# Designing a minibinder against a DUF1488 domain-containing protein

This site on a DUF1488 domain-containing protein poses a mixed chemical problem. Its strands present polar backbone groups alongside aromatic and aliphatic side chains, with charged residues close by, so a binder has to cover greasy surface without leaving polar groups buried and unpaired. All structures and binding outcomes here were computed by a predictive model, not measured.

Target sequence: MADTIEGIWVVHLDGHEAVKFGIKVDSVHHFCVVSKKVLHELSPSGGHKSDLVQEFEQHRELIYEKAAAAIRGGLRGEPLQLNAEVFAS

Starting minibinder, 89 residues: HNSSRRRIIITIPPRRLGGGGDDEDEVADARVRIIVRDADGNVRSVTRRMRASRRRIDRAIDAIMRRFLDEDNPSPDDIAEFLIREAAQ

Predicted structure:
């Protein structure tokens, strides 16, 4: 049984400018981080707000989908870094 | 299906002190805002002040993600108290 998206924790830290979140993939919990640079690349038009949390929420489904696919494909890390390569595939 | 999604958002605004970003172990004032949206859509939030390094705050956030992962409706006050206590270690 796979319940792939649950338990969202979104964090914005000065100097790190990233969003951390949790995802459950095939009954295993993973903690991921997506950088500001990657989030901005998902919104080429610049979005209607510069709030990083709102940018994450705009692309939440895509981010979860790509993270789950990467985890199933063997990507590992604590936290798991979701770089641009994850979203290019 | 209707996965009753709860959403926990932890936001730490940028620090105004000079020298930010050059030493993760530097202790400085931080203002932490914790926002919890439960499955019914109710939003509760708290803001707390603390003194901690970036490294300790980041570690404490990871601990929050593990501690409250399975709680259905965690209190933002409980999350904030845990964060401050964890970052003070």
């Amino acid at each position: 049984m796979a319940d792939t998206i649950e338990g969202i924790w979104v964090v914005h830290l000065d100097g790190h400018e990233a969003v951390k979140f949790g995802i459950k993939v095939d009954s295993v919990h993973h903690f991921c981080v997506v950088s500001k640079k990657v989030l901005h690349e998902l919104s080429p038009s610049g979005g209607h707000k510069s709030d990083l949390v709102q940018e994450f929420e705009q692309h939440r489904e895509l981010i979860y989908e790509k993270a789950a696919a990467a985890i199933r494909g063997g990507l590992r890390g604590e936290p798991l870094q979701l770089n641009a390569e994850v979203f290019a595939s | 299906h209707n996965s009753s999604r709860r959403r926990i958002i932890i936001t730490i605004p940028p620090r105004r002190l000079g020298g930010g970003g050059d030493d993760e172990d530097e202790v400085a004032d931080a203002r932490v805002r914790i926002i919890v949206r439960d499955a019914d859509g109710n939003v509760r939030s708290v803001t707390r002040r603390m003194r901690a390094s970036r490294r300790r705050i980041d570690r404490a956030i990871d601990a929050i993600m593990r501690r409250f992962l399975d709680e259905d409706n965690p209190s933002p006050d409980d999350i904030a108290e845990f964060l401050i206590r964890e970052a003070a270690q």

At the start, the binder's first strand placed R7 against target E57, I9 against target V53, and I12 and P14 against target L13 and D14. On the binder's first helix, D58 and D62 formed salt bridges with target K20, while M65 lay against target F21 and F31. Each round began from the best design so far, and only improvements were carried forward.

## The first strand and helix position 54

Round 1 introduced R54W, and the predicted verdict for binding was no change. This helix arginine had only grazed target D14, and the tryptophan found no lasting partner. The binder shifted, bringing its E24 near the similarly charged target D14. A larger hydrophobic surface presumably offered little with nothing to rest on.

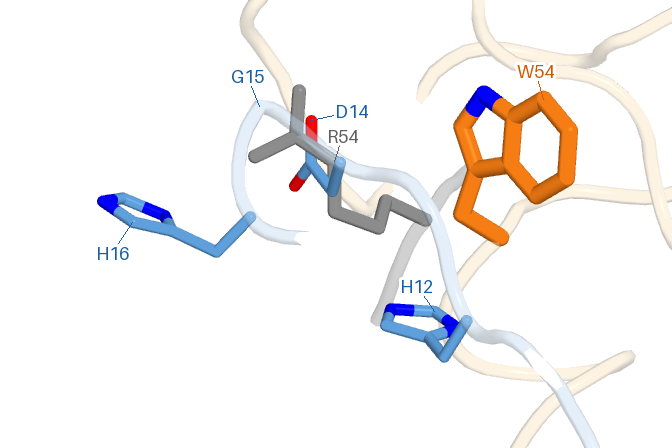
R54W near target H12, D14 and H16, with the old side chain in gray, the new one in orange and target residues in blue. Here and below, any dashes link polar atoms that lie close in one sampled model; the discussion ignores those that don't recur across predictions.

Round 2, I9V+R15A, brought no expected gain and no loss. Valine kept the strand's contact with target V53 despite being a carbon smaller, and binder loop position 15 had no regular partner as either arginine or alanine. The starting design stayed in place.

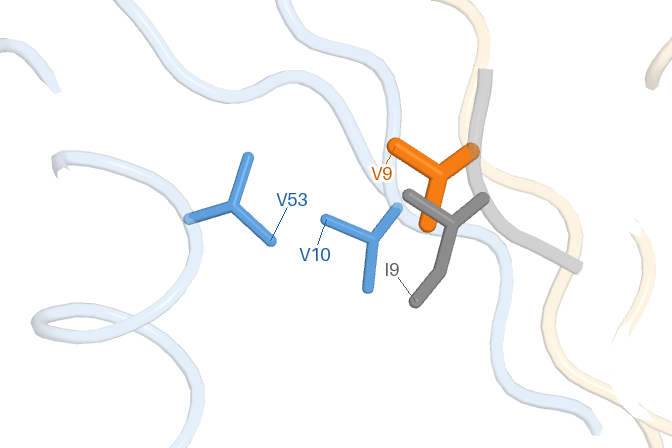
I9V beside target V10 and V53.

For I8Y+R54W in round 3, predicted affinity improved. Binder I8 had only skimmed target I8, W9 and V10. In a shifted pose, Y8 made a backbone hydrogen bond with target I8, packed against target I8 and V53, and hydrogen bonded to target E57. Tyrosine suits such a border, with a ring for the hydrocarbon and a hydroxyl for the acid.

Binder W54 now rested on target L13, while binder R7 left target E57 and R60, and binder I9 left target V53. Since R54W alone had been neutral, the tyrosine seemed necessary for the gain, though the two may have cooperated. Both were carried forward.

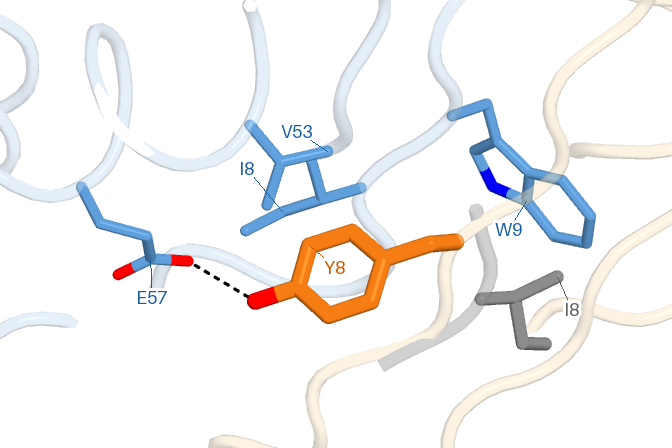
Binder I8Y among target I8, W9, V53 and E57.

Round 4 set S4R+Y8M+I12R against the best design so far, and the variant was the weaker predicted binder. Methionine kept the backbone bond to target I8 but lost the tyrosine's packing and its bond to target E57. Binder R12 only brushed target H12, where isoleucine had packed, and R4 in the loop found no partner. As the pose moved, binder I79 left target W9 and binder R7 returned to target E57. Lost packing was a plausible cause, but no single change could be blamed.

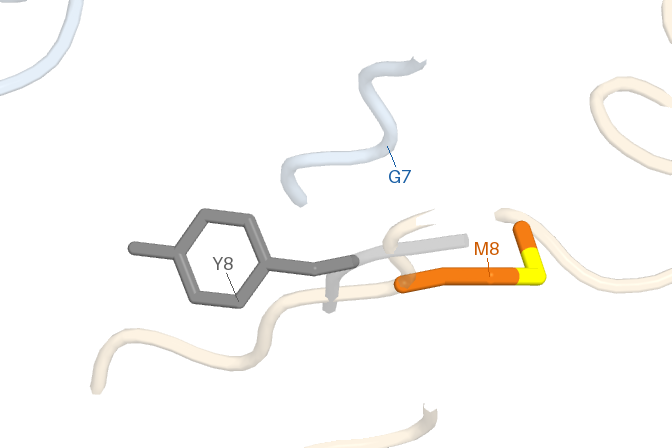
Y8M near target G7, with the old binder laid onto the new pose.

## Outer loops and the helix near target F31

Honestly, D22E+N73D in round 5 looked like a wash in the prediction. Both positions lay in binder loops and made no consistent target contact before or after. Elsewhere, binder R7 regained its salt bridge with target E57 and binder I9 met target V10, with no evident benefit. The pair was set aside.

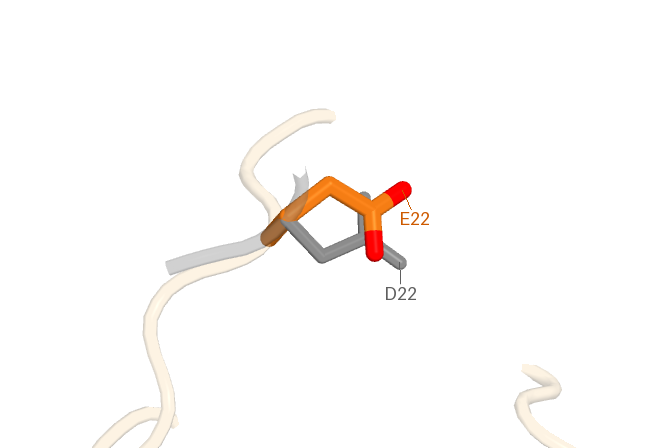
D22E, with no target residue close enough to be drawn.

With R66G+F68N in round 6, the computed verdict was impaired binding. Binder R66 had leaned on target F31, which glycine could hardly reach, while position 68 had no stable contact in either form. The pose shifted, separating binder W54 from target L13 and binder I79 from target W9, although binder R7 and I9 recovered their starting partners. Glycine and asparagine are both poor helix formers, so a less stable helix may have contributed.

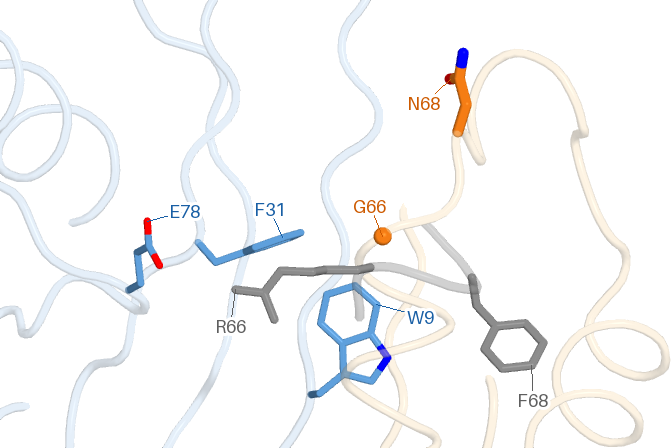
R66G+F68N with target W9, F31 and E78.

## Along the paired strands

The I12V+N73D variant of round 7 was a keeper, predicted to bind better. The smaller valine only just reached target H12, where isoleucine had packed, and binder position 73 remained out of contact. Binder D62 gained packing against target P79. These contacts did not explain the gain well. N73D had already appeared in a neutral pair, which hinted at the valine without isolating it. Both changes went forward.

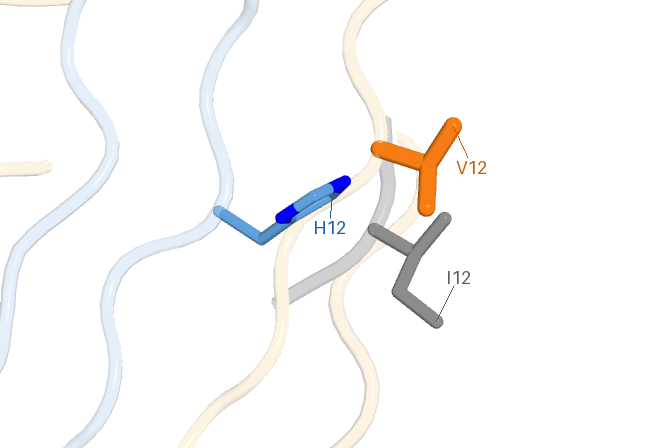
I12V next to target H12.

Round 8 compared I10L with the best design so far, and neither was predicted to bind better. Binder I10 had made a backbone hydrogen bond with target V10, whereas leucine packed against target W9 instead. One interaction may have offset the other, and isoleucine stayed.

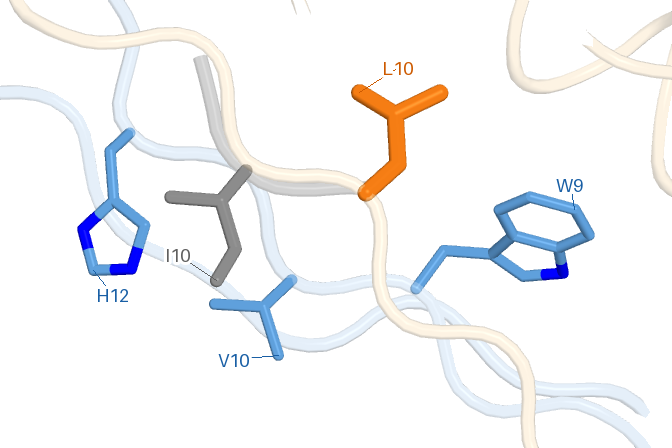
I10L alongside target W9, V10 and H12.

Round 9, H1K+Y8L, looked like a step backward for modelled binding. The binder's first residue stayed out of contact, and leucine preserved the backbone bond to target I8, by then the tyrosine's only steady interaction. The pose moved, however: binder W54 slid from target L13 to H12, binder I61 lost target V11, and binder D62 lost target P79. A new salt bridge from binder R5 to target E6 did not compensate. Both replacements of Y8 had now accompanied a shifted, poorer pose, suggesting that the ring helped seat the strand, though neither was tested alone.

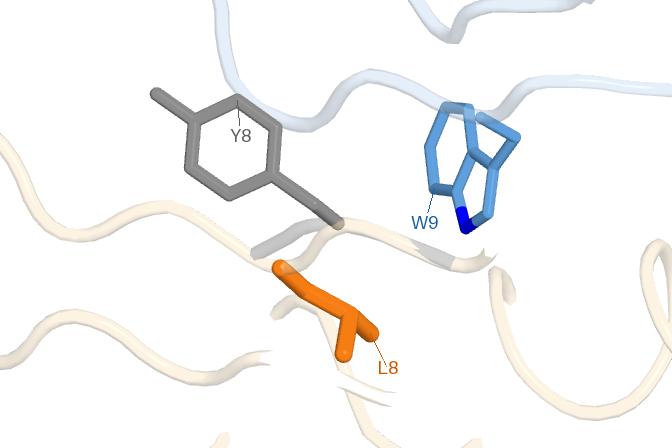
Y8L near target W9, with the old binder laid onto the new pose.

## The helix over target K20 and F31

When L69V was introduced in round 10, predicted binding did not change. Just past the helix, binder L69 had touched target H29 and F31, and the shorter valine kept only F31. The H29 contact therefore seemed dispensable, but with nothing gained, leucine remained.

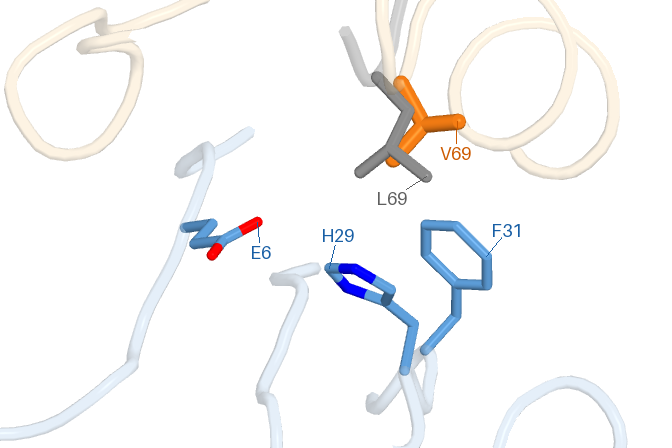
L69V with target E6, H29 and F31.

Round 11's R16W+M65W was one to drop, with far worse predicted binding. Binder R16 had been an uninvolved loop residue, but M65 had nestled among target W9, K20, F21 and F31. The variant could not be placed reliably on the target, so its contacts were unknown. Flexible methionine can fit a recess that a rigid indole cannot, making crowding at 65 the likelier explanation, although R16W could not be excluded.

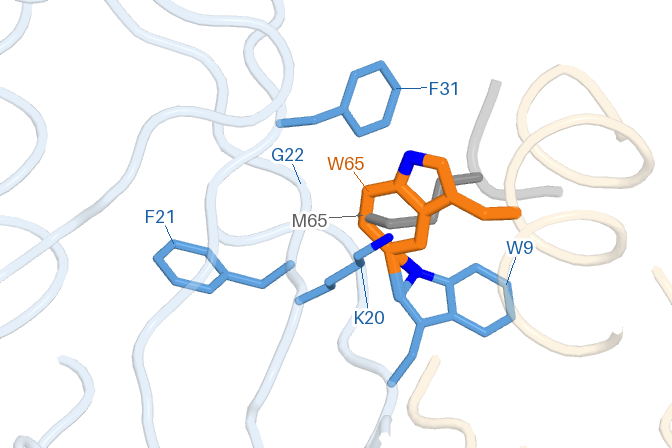
M65W among target W9, K20, F21 and F31.

Expected affinity for D62L+R66E in round 12 was severely compromised. Binder D62 had paired with target K20 and touched P79, while binder R66 had lain against target F31. Again, no trustworthy complex emerged. Leucine cannot form the salt bridge, and glutamate shortens the side chain at 66 while reversing its charge. Either change, or both, could have unseated the helix.

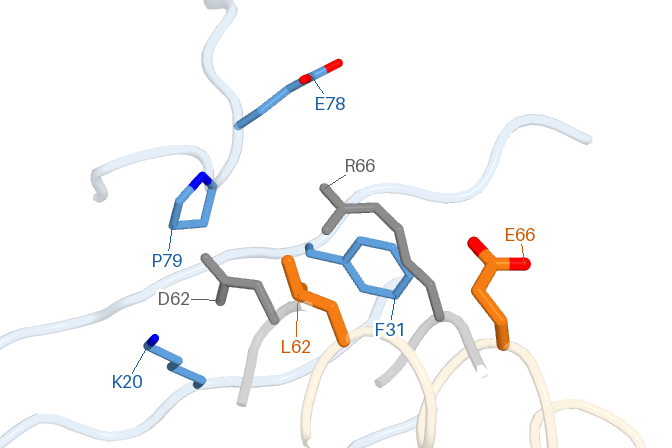
D62L+R66E facing target K20, F31, E78 and P79.

## The strand beside target I8 and V53

Between R7L in round 13 and the best design so far, the better predicted binder was the variant. The arginine had made only glancing contact with target I8, whereas leucine settled against both I8 and V53 of the target. An uncharged, branched side chain probably suited this aliphatic patch because it could be buried without stripping water from a charge. At target H16, binder E24 gained a hydrogen bond as binder W54 lost its packing. R7L was kept.

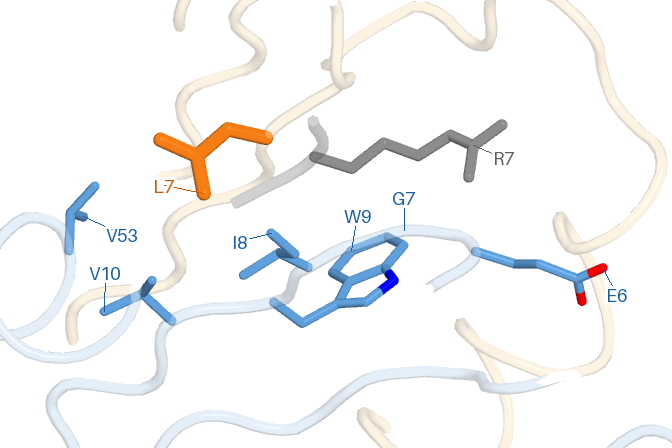
R7L with target I8, W9, V10 and V53.

Frankly, N2P+L7R+R66Y in round 14 looked like a large step backward in predicted binding. Binder R7 exchanged the hydrophobic patch for a salt bridge with target E57, which also put it near the positive target R60. Binder P2 merely brushed target I5, and Y66 retained contact with target F31. In the shifted pose, binder I10 lost its packing on target W9 and its backbone bond to target V10, and binder T11 left target H12, suggesting that the strand pairing had loosened.

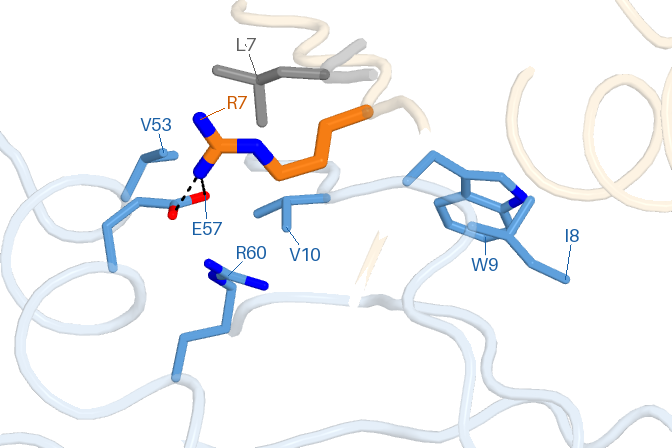
L7R near target I8, V53, E57 and R60.

Round 15 introduced only L7R+R66Y, and the computed verdict was again severe impairment, so the proline was not needed for the damage. Binder R7 sat near target R60 without a salt bridge, and Y66 lost target F31. The binder moved, gaining contact between its I9 and target V53, while its I10, V12 and E24 lost interactions with target H12, L13 and H16, respectively.

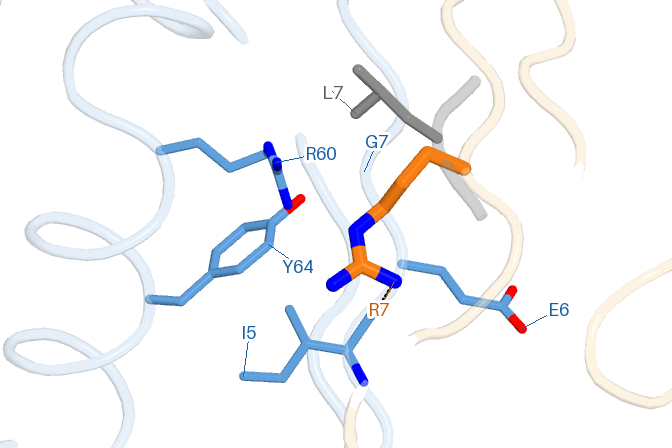
L7R near target E6, R60 and Y64, with the old binder laid onto the new pose.

## Helix and strand around target W9

The R6E+I61W variant of round 16 was discarded, being predicted to bind far worse. Binder R6 had only skirted target G7 and I8, while I61 on the helix had sat against target V11. No dependable pose was found. Tryptophan may have been too bulky for the space between helix and target strand, though the charge reversal at position 6 was not tested separately.

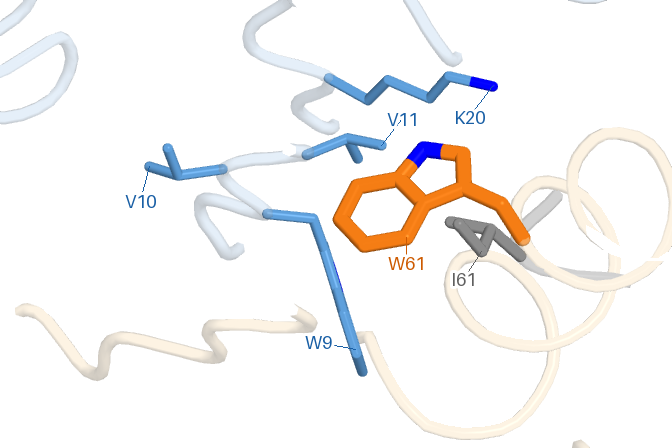
I61W with target W9, V11 and K20, the variant laid onto the earlier design's pose.

For T11N+P13T+I64V in round 17, modelled affinity improved. Binder N11 packed against target H12 as threonine had, position 13 stayed out of contact, and V64 kept the helix on target W9. Binder F68 now also reached W9, while binder L69 left target H29. The smaller valine may have let the aromatic rings approach, and replacing proline may have eased the strand, but the credit could not be divided. All three changes were carried forward.

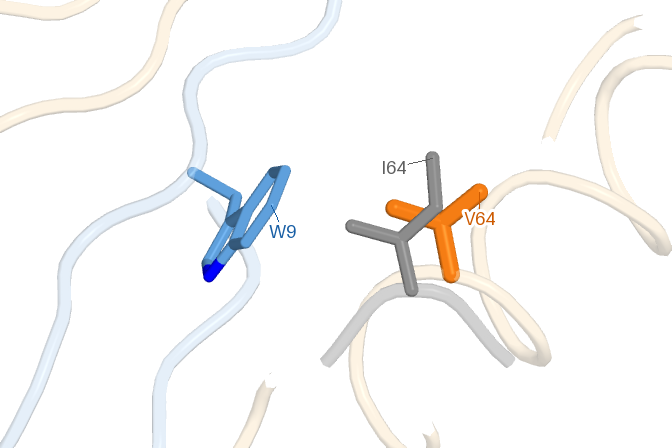
I64V against target W9.

Round 18 compared L7R alone with the best design so far, and the existing design was by far the better predicted binder. Arginine still touched target V53 and formed a salt bridge with target E57, but it lost target I8. Binder E24 also left target H16 and binder W54 left target D14, although binder I9 gained target V10. The salt bridge was apparently a poor substitute for leucine's packing. L7R could thus have accounted for the losses in rounds 14 and 15, leaving the effect of R66Y unresolved.

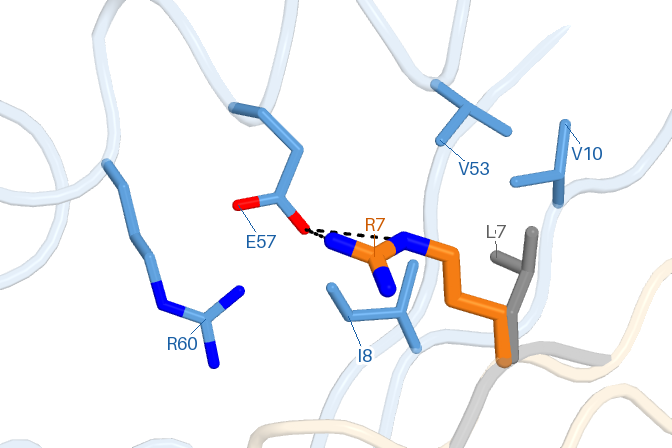
L7R among target I8, V10, V53, E57 and R60.

## The whole interface

The best design overall came from round 17 and was predicted to bind far better than the start. It carried R7L+I8Y+T11N+I12V+P13T+R54W+I64V+N73D.

Final sequence: HNSSRRLYIINVTPRRLGGGGDDEDEVADARVRIIVRDADGNVRSVTRRMRASWRRIDRAIDAVMRRFLDEDDPSPDDIAEFLIREAAQ

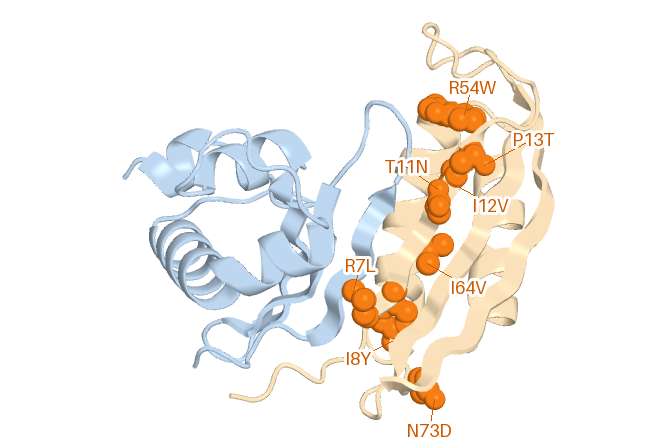
The final complex, with the target in pale blue, the binder in pale orange and side chains that differ from the start as orange spheres.

The predictions favored a binder that extends the target's sheet, with binder Y8, I10 and V12 making backbone hydrogen bonds along target I8, V10 and H12. On that strand, the clearest preference was for leucine over arginine at binder position 7, covering target I8 and V53. Tyrosine at 8 and a compact hydrophobic residue at 12 were also favored, though only on the evidence of combined changes.

On the helices, the favored design enclosed target W9 with hydrophobic V64, M65, F68 and I79, covered target L13 with W54 and I57, and placed I61 on target V11. Its acidic D58 and D62 paired with target K20, its E24 and D58 hydrogen bonded to target H16, and its long R66 side chain lay on target F31.

The predictions argued most directly against arginine at binder position 7, even when it made a salt bridge. With less certainty, since other changes came along, they also disfavored tryptophan at 61 or 65, loss of the acid at 62, and glycine or glutamate at 66. Overall, they favored well-paired strands, hydrophobic side chains of moderate size at the centre of the helix, and acids facing target K20.